The target is a THAP-type domain-containing protein from Macrostomum lignano.

Target sequence: MTASRRQCAAYGCQNYTNKCPAQTRFHRFPENRERCEDWARRIFRSDLLGKKNEARWKNAVVCSHHFPDSMYVCPDQRHEPGVRLMPTAYPTLQLYKETAEPYRCS

Starting binder sequence: PNRHLRYFIEDLEESPDMLGDFAAEEAEDLRFMLRGQSPELARGMRRLIRALERLARAADDDDDREKRRARREIRRLLREIKRILARQAQ

In silico complex, binder last:
């Protein structure tokens, strides 16, 4: 059973679940609406803001390169399949404004 | 040695209703965690993998009744695996 192909939602990031650096993981948006909007703002995806875009959050992922070790429940295993973020985690790394050129995190 | 699996199971237990769109990905990740597990735990994990794959198919088919059935099975299996993990940690 193969998982669906998804692109990292961070603006300009070109990591895909099937085309990304080794040990890259992908994390779903949180269930809490306020946290979803916080993540959307931080990743410069203001196009995801608002109630009409909630379905888009449920299918969106953010790749592991945008999170420091402190955001992981098991930082020493952050590269393993299935790793989990802390319940309060948010992306902070390698985030560029909407005018940035496409990039691939490493 | 099973911290990673324990957090994975606990996270799924807290968010079972949102699994539909990601159930196939969760099943694939769980498959990678089978290595080195006891026979009892591996059996439970394989049952959970199959239930997640059933949920993924039901979500693809937009079949609400099958999604509910699969979610119930997943909740049951998550509790079972959590119990096995607790026993093995003693």
């Amino acid at each position: 059973m193969t998982a669906s192909r998804r692109q990292c939602a961070a603006y300009g990031c070109q990591n895909y679940t099937n085309k990304c650096p080794a040990q890259t993981r992908f994390h779903r948006f949180p269930e809490n609406r306020e946290r979803c909007e916080d993540w959307a703002r931080r990743i410069f995806r203001s196009d995801l803001l608002g109630k009409k875009n909630e379905a888009r959050w449920k299918n969106a992922v953010v790749c592991s390169h945008h999170f420091p070790d402190s955001m992981y429940v098991c930082p020493d295993q952050r590269h393993e399949p299935g790793v989990r973020l802390m319940p309060t985690a948010y992306p902070t790394l390698q985030l560029y404004k909407e005018t940035a050129e496409p990039y691939r995190c490493s | 040695p099973n911290r990673h699996l324990r957090y994975f199971i606990e996270d799924l237990e807290e968010s079972p209703d949102m699994l539909g769109d990601f159930a196939a990905e969760e099943a694939e990740d769980l498959r990678f965690m089978l290595r080195g597990q006891s026979p009892e735990l591996a059996r439970g994990m394989r049952r959970l993998i199959r239930a997640l794959e059933r949920l993924a198919r039901a979500a693809d088919d937009d079949d609400d009744r099958e999604k509910r059935r699969a979610r119930r099975e997943i909740r049951r299996l998550l509790r079972e695996i959590k119990r096995i993990l607790a026993r093995q940690a003693q």

All structures and effects on binding here are computed predictions, not measurements.

Once p.His4Arg, p.Ser15Asn and p.Asp21Gly are made, the binder is predicted to grip the target more tightly than the starting design does. In its first helix, Arg4 keeps the histidine's hydrogen bond to the backbone of target Pro81 and its contact with Val83, while trading target Gly82 for Gln77 and Glu80. In the binder's loop, Asn15 rests against target Glu31, which serine only grazed. Gly21, in the second helix, retains a backbone hydrogen bond to target Arg6, and binder Asp29 gains a salt bridge to target Arg25. Arginine's longer reach may help, but no mutation can be credited alone. This mutant becomes the parent, the design on which further mutations are made.

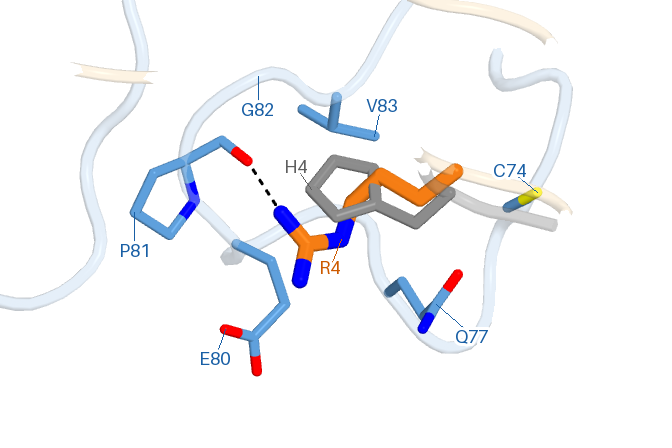
Binder p.His4Arg beside target Gln77, Glu80, Pro81 and Val83, with the old side chain in gray, the new one in orange and target residues in blue. In every panel, a dashed line is a polar contact in that particular model; the text goes by what most predictions agree on, which may be fewer bonds.

The parent is altered by p.Asp11Ser, p.Phe22Leu and p.Phe32Leu. Its predicted grip is thereby greatly loosened, and the mutant, which cannot be placed reliably on the target, is dropped. In the parent, Asp11 forms salt bridges with target Arg28 and Arg84, Phe22 lies among target Arg6, Arg28, Asn59 and Val61, and Phe32 covers target Pro81. Serine lacks the charge and leucine lacks the broad aromatic face, so any of the three could contribute.

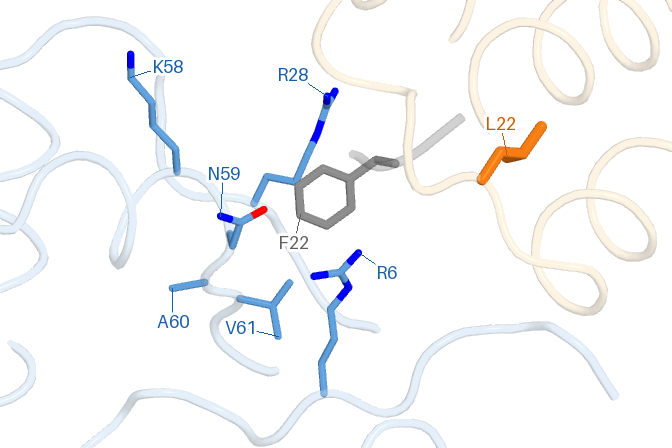
Binder p.Phe22Leu, overlaid on the parent's pose, among target Arg6, Arg28, Asn59 and Val61.

There is reason to expect that p.Asp17Glu, p.Leu19Val and p.Met33Glu together make binding much weaker, so the parent stays. These binder positions are marginal to the interface. Residue 17 goes from brushing target Glu31 to brushing Lys58, residue 19 gains only faint contact with target Lys58 and Asn59, and residue 33 stays at the fringe of target Pro81 and Gly82. Elsewhere, binder Arg3 and Tyr7 lose contact with target Cys74, while binder Arg4 gains a salt bridge to target Glu80. These mixed shifts do not explain so large a loss.

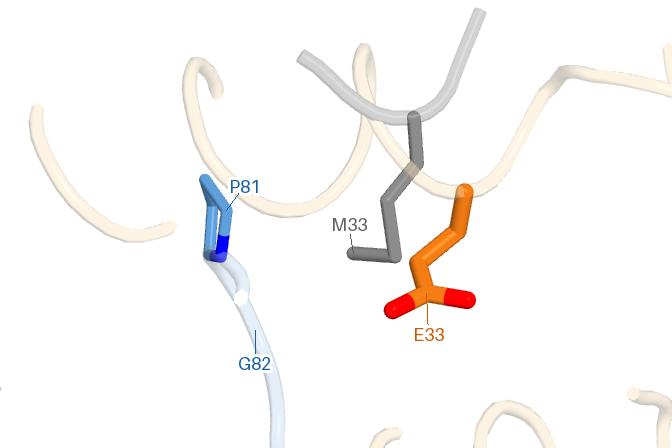
Binder p.Met33Glu near target Pro81 and Gly82.

With p.Asp29Phe, the binder is expected to hold the target far more loosely than the parent does. The parent's Asp29, in the second helix, pairs with target Arg25, sits against target Pro81 and Gly82, and hydrogen-bonds to the backbone of that glycine. A phenyl ring can make neither polar interaction and needs more room, which may be why no dependable bound arrangement emerges. The aspartate stays.

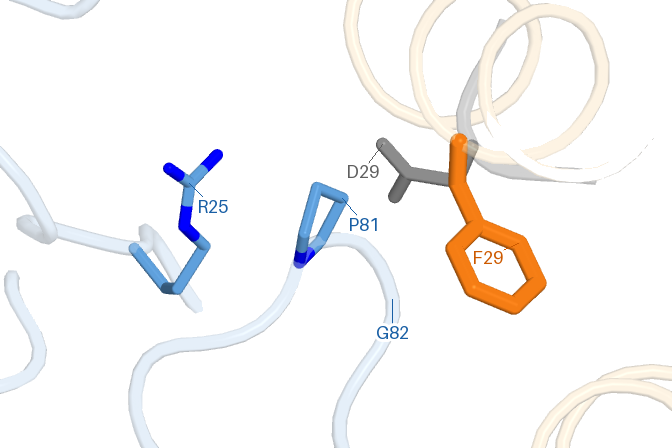
Binder p.Asp29Phe with target Arg25, Pro81 and Gly82.

The first helix is altered by p.Arg3Lys, which leaves the modelled grip about as it was. Binder Arg3 touches target Cys74 and hydrogen-bonds to the backbone of target Val73. Lysine keeps the contact and the positive charge but not the hydrogen bond, suggesting that this bond adds little. The parent keeps arginine.

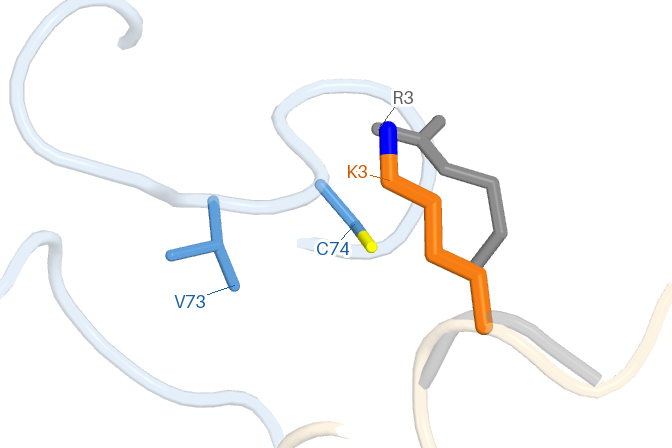
Binder p.Arg3Lys next to target Val73 and Cys74.

The mutation p.Glu25Val is expected to make binding much weaker and is not kept. From the binder's second helix, Glu25 makes a salt bridge with target Arg6 and a hydrogen bond with target Ser4, whereas the short, uncharged valine finds no lasting partner. Binder Gly21 and Phe22 also lose their contacts with target Arg6. The glutamate therefore seems to hold that arginine where neighboring binder residues can use it.

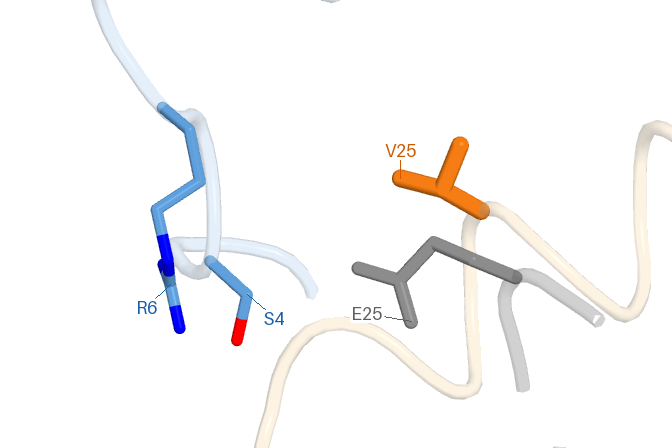
Binder p.Glu25Val with target Ser4 and Arg6.

Once p.Asn15His is made, the binder is predicted to grip about as tightly as the parent does. Histidine stays against target Glu31 and adds a hydrogen bond to it, but the backbone of binder Met18 loses its own bond to the same residue. The two changes may cancel, and Asn15 is retained.

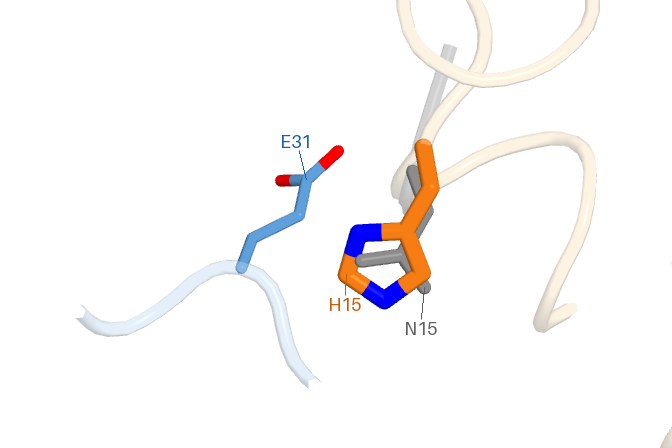
Binder p.Asn15His beside target Glu31.

The binder is altered by p.Asp29Glu. Its computed grip is thereby loosened sharply, leaving no trustworthy model of the complex, and the mutant is set aside. Glutamate has the same charge as aspartate and is only one methylene longer, so charge alone appears insufficient. Taken with the phenylalanine result, this suggests that the carboxylate must sit at aspartate's distance from the helix to engage both target Arg25 and the backbone of target Gly82.

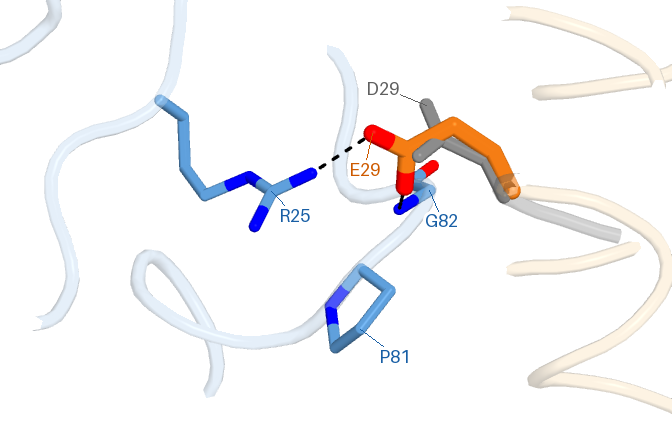
Binder p.Asp29Glu with target Arg25, Pro81 and Gly82.

There is reason to expect that p.Glu26Thr weakens binding greatly. In the parent's second helix, Glu26 forms salt bridges with target Arg28 and Arg84, linking residues far apart in the target's sequence. Threonine is neutral, shorter and less suited to a helix, and the mutant's position on the target is uncertain. Loss of the charge pairing is the likeliest cause, and the glutamate stays.

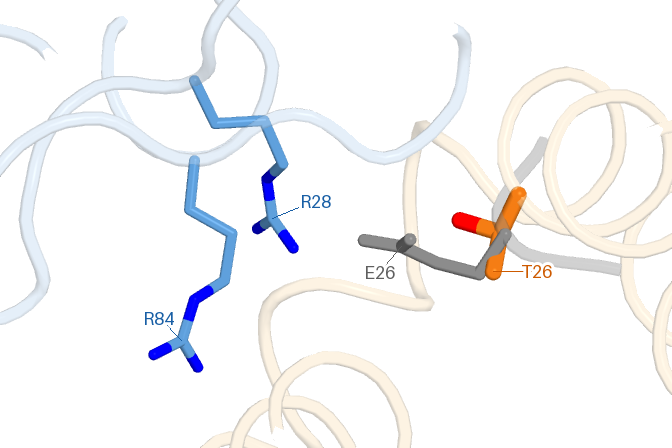
Binder p.Glu26Thr with target Arg28 and Arg84.

With p.Phe32Tyr in place, the binder is expected to hold the target about as firmly as the parent does. Either ring lies against target Pro81, a common pairing of an aromatic face with proline, and the hydroxyl gains no partner. The backbone hydrogen bond from binder Met18 to target Glu31 disappears at no evident cost. The parent keeps Phe32.

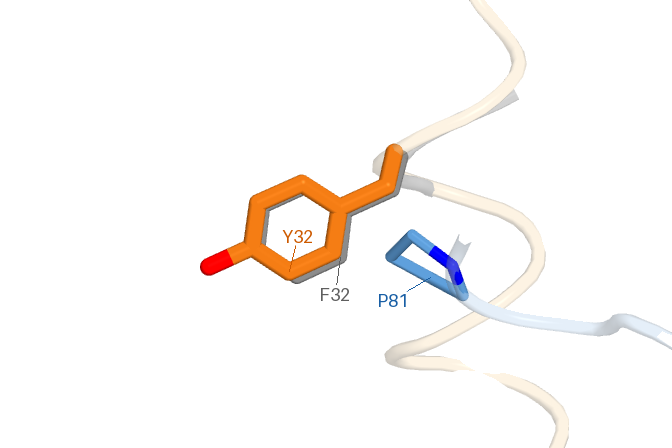
Binder p.Phe32Tyr beside target Pro81.

The parent is altered by p.Asp11Pro, p.Glu25Gln and p.Glu28Tyr, and its predicted grip becomes far looser. Binder Pro11 still touches target Arg84 but cannot form the aspartate's salt bridges, and proline may also distort the first helix. Binder Gln25 gives up target Ser4 and Arg6 and only skims target Arg25. Binder residue 28 loses its faint contact with target Ala3. A few contacts appear, including a backbone hydrogen bond from binder Phe8 to target Arg84, but they probably cannot replace the lost charge pairs. None of the mutations is carried forward.

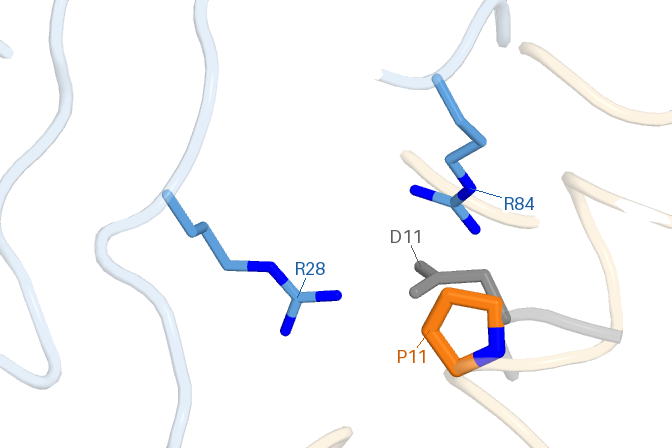
Binder p.Asp11Pro with target Arg28 and Arg84.

Together, p.Tyr7Trp, p.Glu25Gln and p.Phe32Met are predicted to make binding much weaker. The mutant has no reliable placement and is discarded. The parent's Tyr7 lies against target Val73 and Cys74, where tryptophan may be too bulky, and methionine removes the ring that meets target Pro81. Glutamine again takes away the charge facing target Arg6. That fits the other losses at binder position 25, although the three effects cannot be separated here.

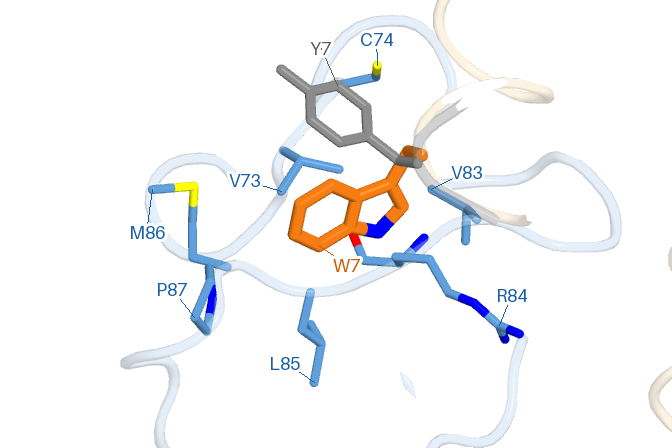
Binder p.Tyr7Trp, overlaid on the parent's pose, near target Val73, Cys74, Arg84 and Pro87.

Once p.Asp11Lys, p.Phe32Trp and p.Met33Ala are made, the binder is expected to grip far more loosely than the parent does. No convincing complex is found, so any explanation rests on the parent's contacts. Lysine would bring a positive charge toward target Arg28 and Arg84, plausibly turning attraction into repulsion. The larger ring by target Pro81 and the trimming of the binder's peripheral Met33 could also matter. The parent is unchanged.

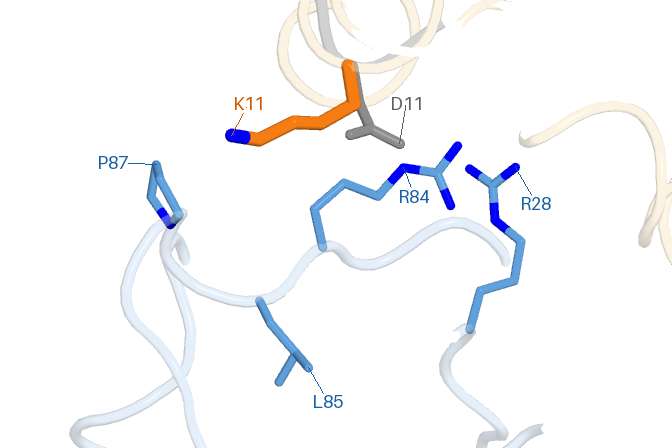
Binder p.Asp11Lys, overlaid on the parent's pose, near target Arg28, Arg84, Leu85 and Pro87.

The binder's loop is altered by p.Met18Trp. Its predicted grip on the target is thereby tightened. Methionine touches target Arg28 and Glu31, while tryptophan leaves Arg28 and spreads across target Phe29, Pro30, Glu31, Cys36, Trp57 and Lys58, keeping the backbone hydrogen bond to Glu31. The large indole appears to cover a mostly nonpolar patch that methionine leaves unused. Binder Tyr7 also gains contact with target Arg84, and binder Asn15 bonds to the backbone of target Glu31, though binder Asp11 loses its salt bridge to target Arg28. This mutant becomes the parent.

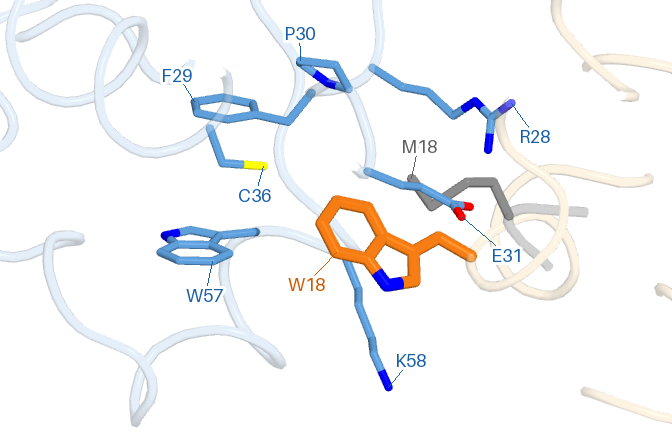
Binder p.Met18Trp among target Phe29, Pro30, Glu31, Cys36, Trp57 and Lys58.

There is reason to expect that p.Asp29Phe, now made in the Trp18 parent, leaves binding much weaker. As before, the ring cannot reproduce the aspartate's bonds to target Arg25 and Gly82, and the binder cannot be positioned with any certainty. The broader loop contact apparently does not compensate, so Asp29 remains.

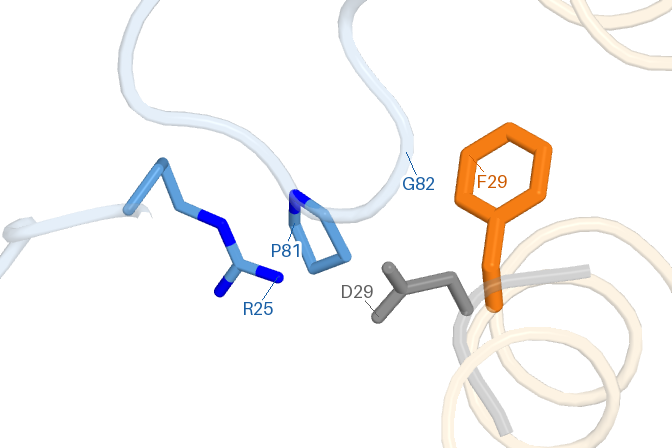
Binder p.Asp29Phe shown with target Arg25, Pro81 and Gly82.

With p.Arg4Leu, p.Asp29Phe and p.Glu53Asp, the binder is predicted to hold the target far more loosely than the parent does. The mutant has no well-defined binding mode and is dropped. Leucine replaces an arginine that runs along target Gln77, Glu80, Gly82 and Val83 and bonds to the backbone of Pro81. Binder Glu53, in the third helix, has no persistent contact with the target. Since p.Asp29Phe alone produces a large loss, this mutant says little about the other two mutations.

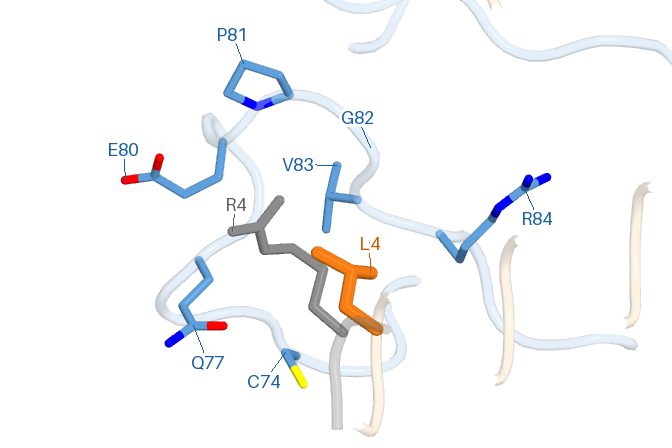
Binder p.Arg4Leu near target Gln77, Glu80, Pro81, Gly82 and Val83.

The binder is altered by p.Glu10Leu. Its modelled grip is thereby tightened, and the mutation is kept. Neither side chain at this first-helix position makes sustained contact with the target, and the only gain is that binder Arg3 settles against target Val73. The contacts do not really explain the result. Leucine favors helices and might steady this one, but that is conjecture.

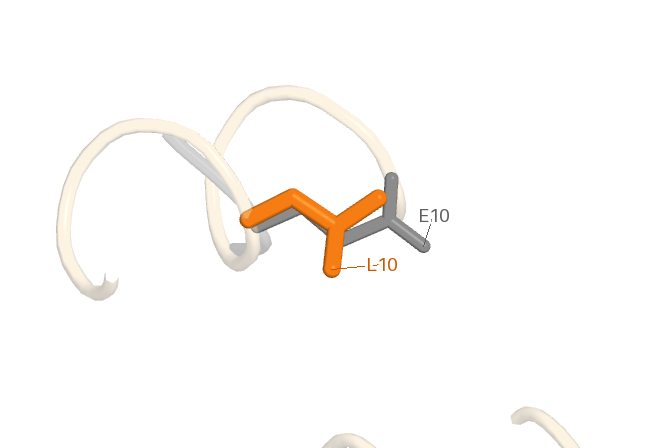
Binder p.Glu10Leu, with no target residue near enough to be drawn.

The best design overall carries p.His4Arg, p.Glu10Leu, p.Ser15Asn, p.Met18Trp and p.Asp21Gly. It is predicted to bind far better than the starting design, and its interface is modelled with confidence.

Final binder sequence: PNRRLRYFILDLEENPDWLGGFAAEEAEDLRFMLRGQSPELARGMRRLIRALERLARAADDDDDREKRRARREIRRLLREIKRILARQAQ

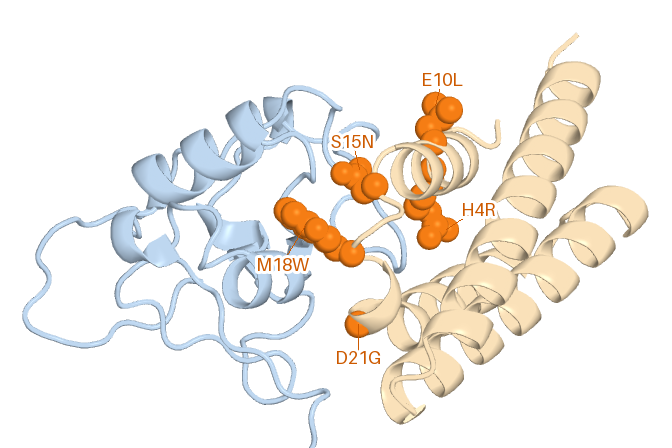
The whole final complex, with the target in pale blue, the binder in pale orange and the side chains that differ from the start as orange spheres.

The predictions favor a binder that meets this target's arginines with well-placed acidic side chains. In the binder's second helix, these are Glu25 for target Arg6, Glu26 for target Arg28 and Arg84, and Asp29 for target Arg25 and the Gly82 backbone. A single mutation at any of the three can cause a large predicted loss. Binder Asp11, facing target Arg84, probably belongs with them, although it is changed only in combination.

Around these charges, the predictions favor large side chains that cover target surface. The clearest case is binder Trp18, against target Phe29, Cys36 and Trp57. Binder Phe22 sits between target Arg6, Arg28, Asn59 and Val61, and binder Arg4, Tyr7 and Phe8 line the target stretch from Val73 to Pro87, but their separate contributions are untested. Leucine is favored over glutamate at binder position 10 despite making no stable contact. The binder tolerates lysine at 3, histidine at 15 and tyrosine at 32.

The predictions argue against neutralizing the second helix's interface acids and against lengthening Asp29, even to glutamate. On the weaker evidence of combined mutations, they also discourage serine, proline or lysine at binder position 11 and the removal of the aromatic rings at 22 and 32.